# Tuning a minibinder against a winged helix-turn-helix protein

The target is a winged helix-turn-helix domain-containing protein from Hyphomicrobiales, possibly just one domain of it: MSNPRVAVDLPTNTVRIGEMSVQTTPTVAELIHCLAADAPQPVALDLLIARLAGWRKPMEAVTLRSHITAARKTIGPLGAEIVNIRAKGWYLKVPA

The starting binder has 82 residues: DDEEIREEIREFLREFKDPSELEEDLRKVGFEGKNEKLSREFIRYLPEFKRNPEISERELRRLRDYIGIFLYYRREYRKRQQ

Predicted structure:
């Protein structure tokens, strides 16, 4: 199930890992929230786009990858990683 | 919330006169073979939702995910046409 060390508060766009937290953009917070909900199961590209873009404005794959890069920069200082599994997608890896 | 998701699904369904139009679009955008399970779940849930939208919150969110994925593939298909 969900890792108790990870919390994402979407109203404040705040990501908490253990005792540390960081505020970020709405899209990056939603991305991390989506990965955290399924971790350690990877979330595929098409599903990430579906969840982040909603139905009104489709998101390009290159834009999603930009958000992955931004998310890595956001949570790297907290000791977390976003791991790419080829052909499966991405999962959130948090420190033990 | 649940009711907002239900309204989004209803809006999506207004695009199609009947289930056969949706089935044709699923085939056209390349759900065949690679997305067979997704296509079957789509076809299973949409008629039940249209007739009786009292499906569980979990099933409702899965249906929303499937529609989002379909819209992504439809967009990719349209790019390849021109």
């Amino acid at each position: 199930m969900s890792n108790p060390r990870v919390a994402v508060d979407l109203p404040t766009n705040t990501v908490r890992i253990g005792e540390m937290s960081v505020q970020t953009t709405p899209t990056v917070a939603e991305l991390i929230h989506c990965l955290a909900a399924d971790a350690p199961q990877p979330v595929a590209l098409d599903l990430l786009i579906a969840r982040l873009a909603g139905w009104r404005k489709p998101m390009e794959a290159v834009t999603l990858r930009s958000h992955i890069t931004a998310a890595r920069k956001t949570i790297g200082p907290l000791g977390a990683e976003i791991v790419n599994i080829r052909a499966k997608g991405w999962y959130l890896k948090v420190p033990a | 919330d649940d009711e907002e998701i239900r309204e989004e699904i209803r809006e999506f369904l207004r695009e199609f006169k009947d289930p056969s139009e949706l089935e044709e679009d699923l085939r056209k955008v390349g759900f065949e073979g690679k997305n067979e399970k997704l296509s079957r779940e789509f076809i299973r849930y949409l008629p039940e939702f249209k007739r009786n939208p009292e499906i569980s919150e979990r099933e409702l969110r899965r249906l929303r995910d499937y529609i989002g994925i379909f819209l992504y593939y439809r967009r990719e298909y349209r790019k390849r046409q021109q």

The site has a helical part, including target residues L45, D46, L47, I49 and R51, and a loop carrying W55, R56, P58 and E60. The binder lays its fourth helix across both, while its first helix helps surround the target's W55.

Every structure and binding effect here is a prediction from modelled interfaces, and none is measured. Each mutant is compared with the parent sequence, meaning the best design so far. Mutations are always in the binder.

## Y72W and K79G

Y72 rests against the target's L45, D46 and I49, and K79 forms a salt bridge with its E60. True or false: this mutant is predicted to outperform the parent sequence?

False, it is predicted to do far worse. The model cannot place the binder reliably. Tryptophan may be too large for the tyrosine's spot, while glycine gives up the salt bridge and tends to weaken helices. Either could be responsible.

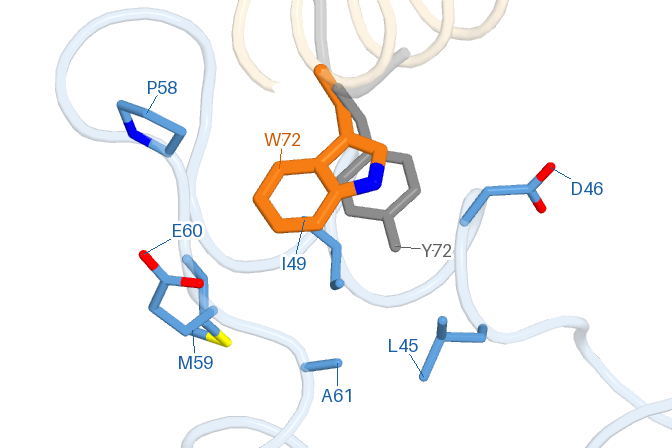
Y72W laid onto the parent's pose near target L45, D46 and I49, with the old side chain gray, the new one orange and target residues blue. The close-ups each come from a single predicted structure, whose polar contacts are dashed; only those that persist from model to model count as bonds in the text.

## E8D

E8, in the first helix, touches the target's W55. Should we expect shortening it to aspartate to boost binding?

No, expect essentially no change. D8 still touches W55 and adds a salt bridge with the target's R56. That pair may earn little because water competes for exposed charges. The parent sequence stays.

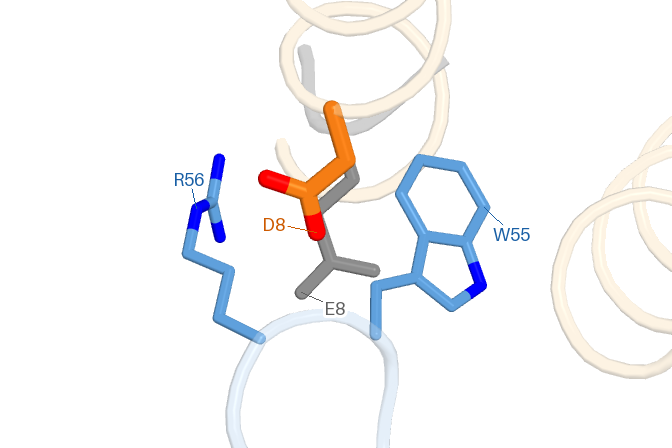
E8D beside target W55 and R56.

## I69M and R75N

I69 lies against the target's D46 and L47. R75 touches its P58 and pairs with its E60. Would one anticipate a drop in predicted binding for this mutant?

No, better binding is predicted, and both mutations carry forward. M69 keeps the same neighbors, and N75 keeps P58 without the salt bridge. Flexible methionine may settle against L47 more easily than branched isoleucine, though this pair alone cannot assign the credit.

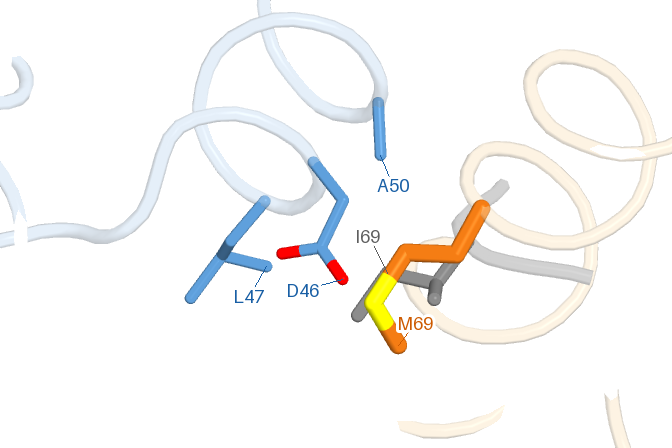
I69M beside target D46, L47 and A50.

## N75R

This mutation restores arginine where N75 touches the target's P58. What is the predicted consequence for binding?

Decline. R75 touches P58 but does not recover its salt bridge with E60. With M69 held constant, asparagine beats arginine, which suggests that a compact side chain suits this spot by the loop. N75 stays.

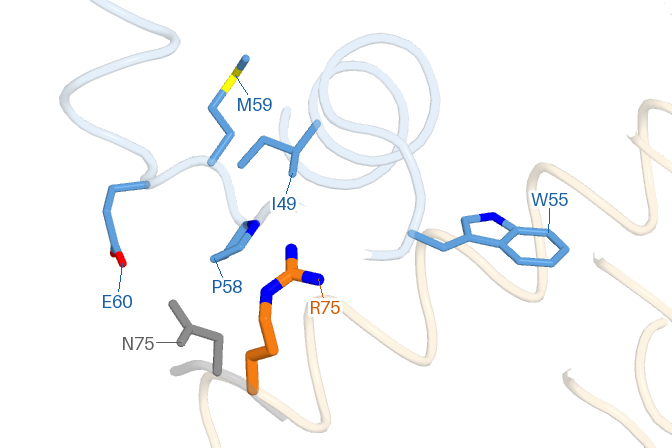
N75R near target W55, P58 and E60.

## D65Y and L71Y

D65 touches the target's L47 and forms a salt bridge with its R51, while L71 sits against its W55. True or false: two tyrosines would improve predicted binding?

False, the prediction is far worse, with no dependable binding arrangement. Tyrosine cannot replace the negative charge facing R51, and a ring at 71 may crowd W55. The two effects cannot be separated.

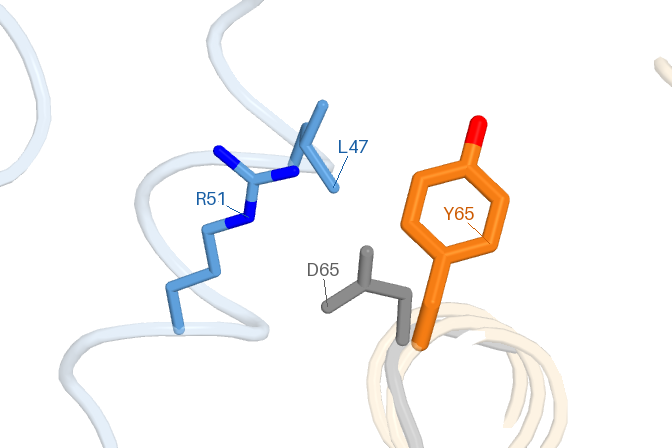
D65Y laid onto the parent's pose beside target L47 and R51.

## I9V and Y73H

I9 only grazes the target's W55 in the parent sequence, and Y73 hydrogen bonds to its D46. Should we expect a boost in binding?

No, expect about the same. V9 still grazes W55, and H73 keeps the hydrogen bond, plausibly because histidine also offers a ring that can donate one. Neither mutation is adopted here.

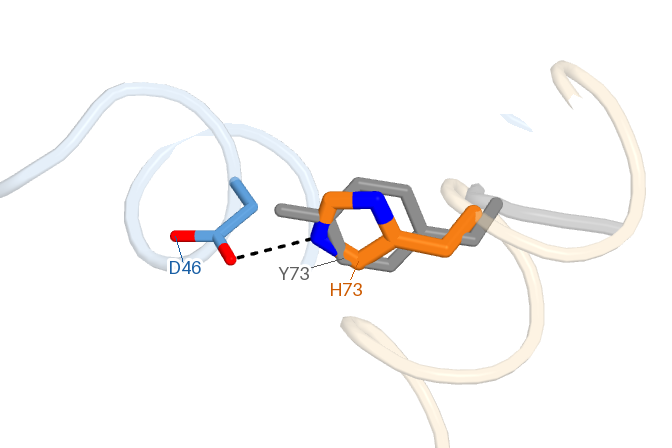
Y73H beside target D46.

## E8N and N75S

E8 touches the target's W55, and N75 its P58. Is this mutant expected to bind less well than the parent sequence?

No, the prediction improves, and both mutations are kept. N8 and S75 hold the same partners. Elsewhere, the binder's F12 loses touch with W55, and its E76 is no longer close to the like-charged target E60. Less repulsion might help, as might the smaller side chain at 75, but neither mutation is tested alone.

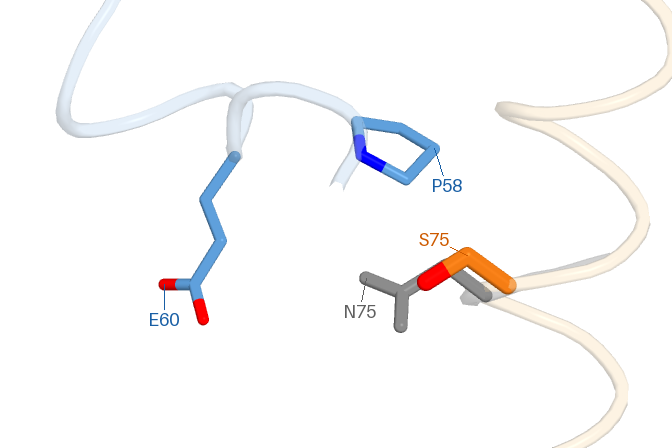
N75S near target P58 and E60.

## L71M

L71 leans on the target's W55. What verdict describes the predicted effect of methionine here?

Decline. M71 still reaches W55, so the contacts do not explain the loss. Leucine's branched shape may fit better, with less flexibility to give up on binding.

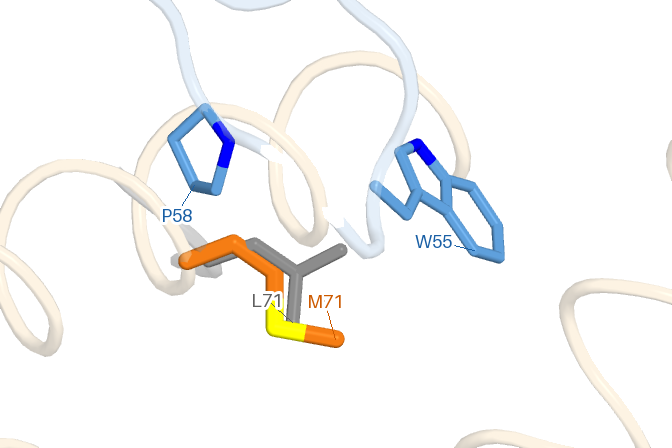
L71M beside target W55 and P58.

## D65Y and Y72H

D65 touches the target's L47 and pairs with its R51, while Y72 covers its L45, D46 and I49. True or false: this mutant would beat the parent sequence in predicted binding?

False, it falls far behind, and its placement is uncertain. The salt bridge is sacrificed again, and histidine offers less nonpolar surface than tyrosine. Both mutants containing D65Y fare badly, but each carries another suspect.

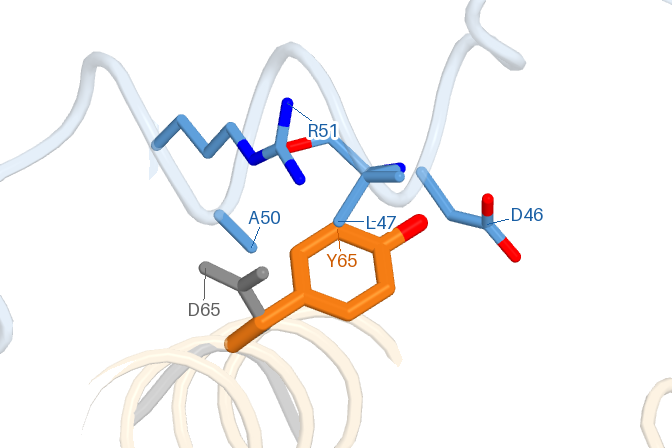
D65Y laid onto the parent's pose near target D46, L47, A50 and R51.

## Y72R and K79R

Y72 sits on the target's L45, D46 and I49, and K79 pairs with its E60. Should we expect two arginines to strengthen binding?

No, expect a steep decline. The model finds no convincing way to seat this mutant. K79R preserves the charge, so suspicion falls mainly on Y72R: arginine might seem a match for D46, but probably covers L45 and I49 poorly.

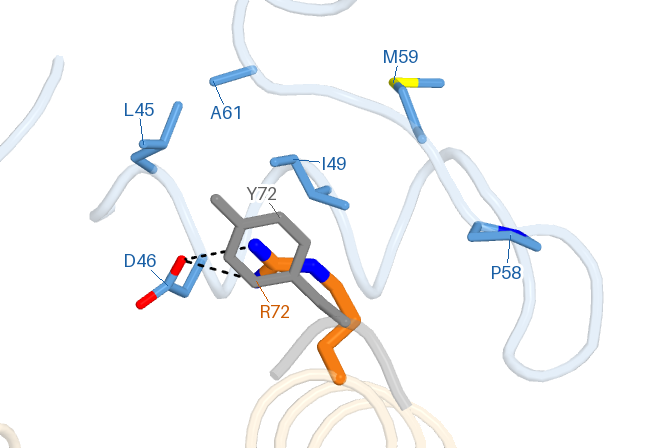
Y72R near target L45, D46, I49 and P58.

## R62S and F70L

R62 and F70 are in the fourth helix, and neither touches the target consistently. Would one anticipate lower predicted affinity after changing them?

No, better binding is predicted, and this mutant becomes the parent sequence. S62 and L70 also lack steady target contacts, but interactions appear elsewhere. The binder's N35 hydrogen bonds to the target's D46, R64 makes a backbone hydrogen bond with W55, and Y72 reaches P58. One or both mutations may adjust how the binder's helices sit together.

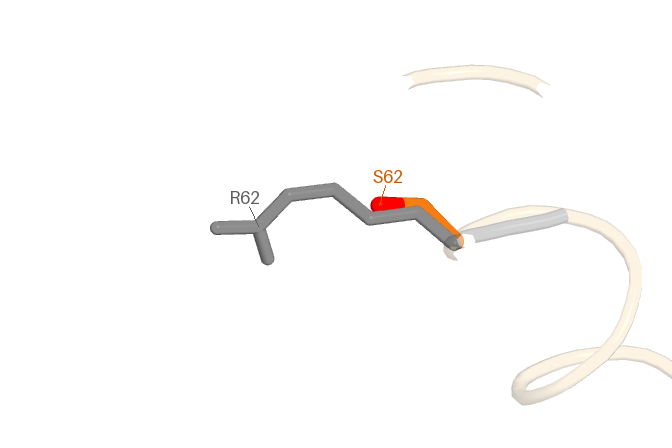
R62S, with no target residue close enough to be drawn.

## L71M in the new parent sequence

L71 still rests against the target's W55, now with S62 and its neighbor L70 in place. What does methionine do to predicted binding this time?

Decline, and a large one. M71 touches W55, but the newly gained interactions of N35, R64 and Y72 disappear. Leucine seems to help hold the wider interface in position, and it stays.

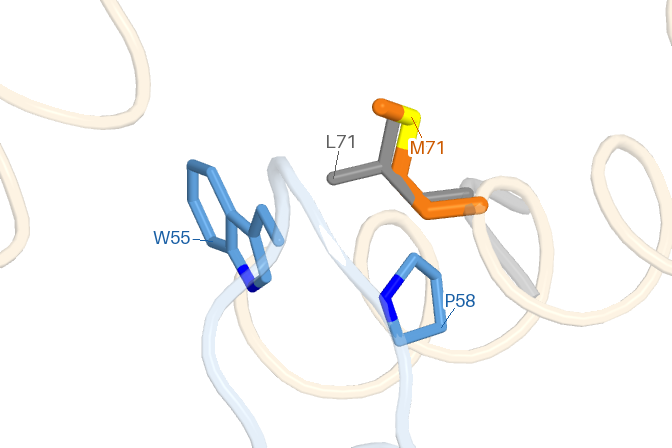
L71M in the updated binder, beside target W55 and P58.

## I9F and M69F

In this parent sequence, I9 contacts the target's W55, and M69 its D46 and L47. True or false: two phenylalanines are predicted to bind better?

False, they are predicted to do far worse, with no reliable docking. Both changes put rigid rings in place of aliphatic side chains, and either could crowd the interface.

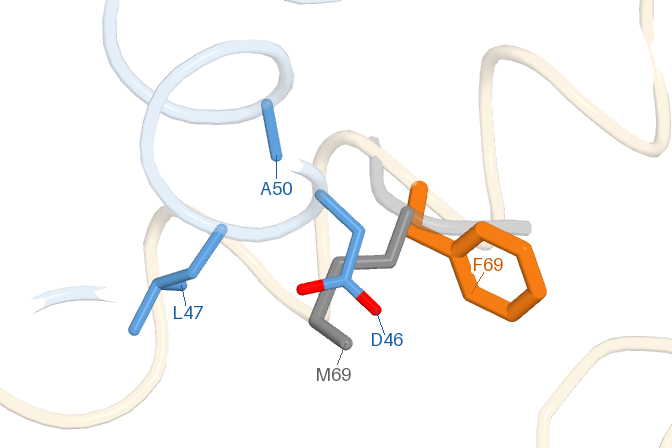
M69F laid onto the parent's pose near target D46, L47 and A50.

## N8E and P19V

N8 touches the target's W55, while P19, in the second helix, has no steady target contact. Should we expect a boost from this pair?

No, expect a large drop. E8 still touches W55, and the binder's E15 gains a salt bridge with the target's R56, but those same interactions of N35, R64 and Y72 are lost. The restored charge or the missing proline may shift the binder, and the extra salt bridge does not appear to compensate.

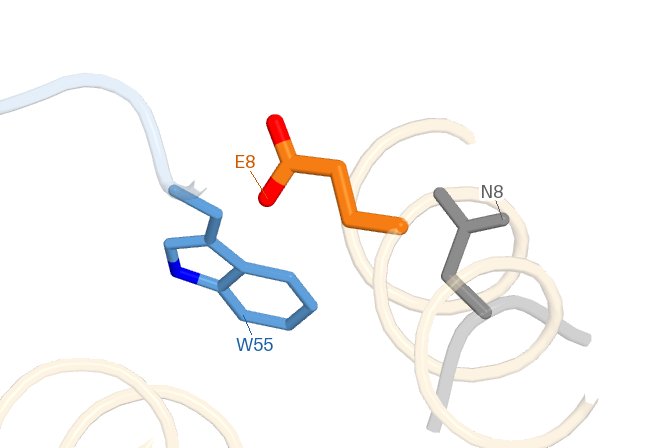
N8E beside target W55.

## M69Y

M69 lies across the target's D46 and L47. Would one anticipate a fall in predicted binding with tyrosine there?

Yes, the mutant is predicted to bind far less well, and the model cannot settle on a placement. This time the mutation stands alone. Position 69 accepts isoleucine and methionine but apparently lacks room for an aromatic ring, which could also account for the earlier result with M69F.

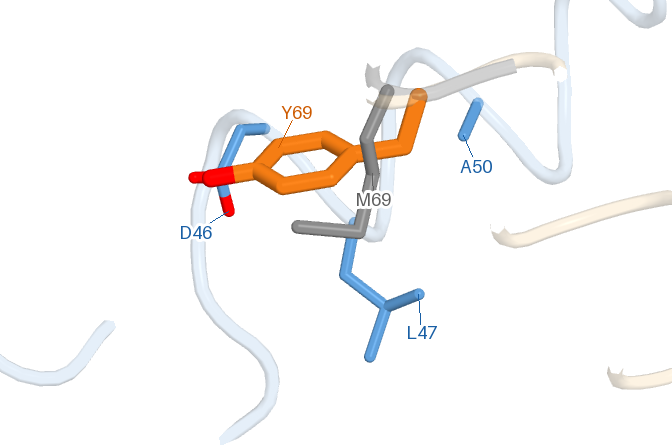
M69Y laid onto the parent's pose near target D46, L47 and A50.

## I9V

I9 contacts the target's W55, and valine is shorter by one carbon. What is the predicted consequence?

Improvement, and V9 is kept. It only brushes W55, and Y72 loses its contact with P58, so the contacts offer no clear explanation. I9V made no evident difference alongside Y73H in an earlier parent sequence, so its value may depend on context.

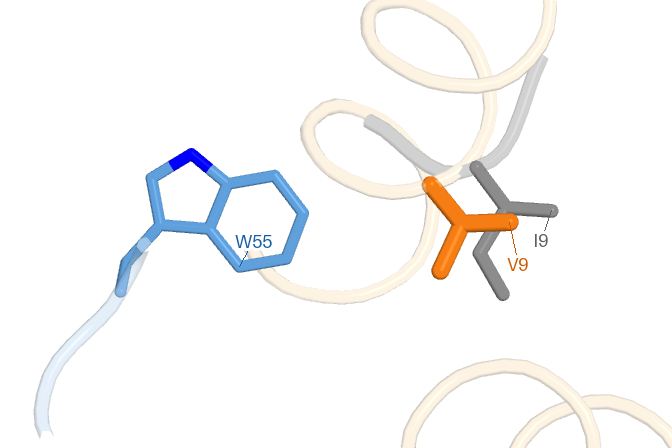
I9V near target W55.

## What this target wants

The best design overall carries E8N, I9V, R62S, I69M, F70L and R75S: DDEEIRENVREFLREFKDPSELEEDLRKVGFEGKNEKLSREFIRYLPEFKRNPEISERELRSLRDYIGMLLYYRSEYRKRQQ

Its modelled interface is confident, and it is predicted to bind far better than the starting design.

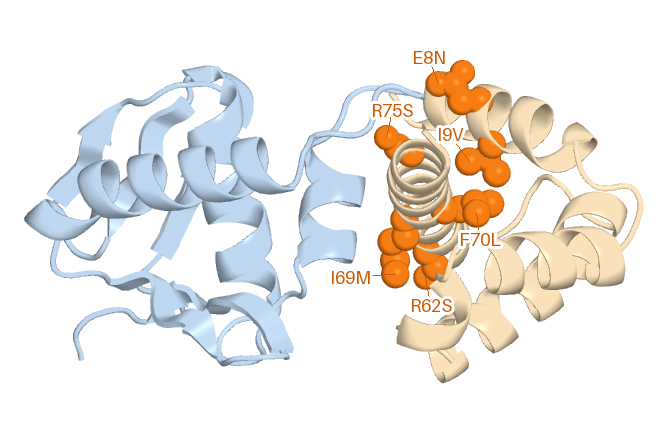
The final complex, with the target pale blue, the binder pale orange and the side chains that differ from the start as orange spheres.

Against the target's helical patch, the predictions favor an acidic D65 facing R51, a flexible nonpolar M69 on L47, and Y72 over L45, D46 and I49. The target's D46 takes hydrogen bonds from the binder's N35 and Y73, and histidine looks tolerable at 73. The case for D65 and Y72 rests on double mutants, so it is less direct.

Along the target's loop, the final binder meets W55 with N8, F12 and I67, and R56 with F12 and L71. The predictions favor leucine over methionine at 71, a modest valine at 9, and a small polar residue at 75 beside P58. K79 supplies a positive partner for the target's E60. The pairing of S62 and L70 is also favored, despite making no steady target contact.

The predictions argue against aromatic rings at 69, arginine at 75, and probably any loss of D65 or Y72. They also caution against adding salt bridges for their own sake, since neither new pairing with the target's R56 comes with better predicted binding.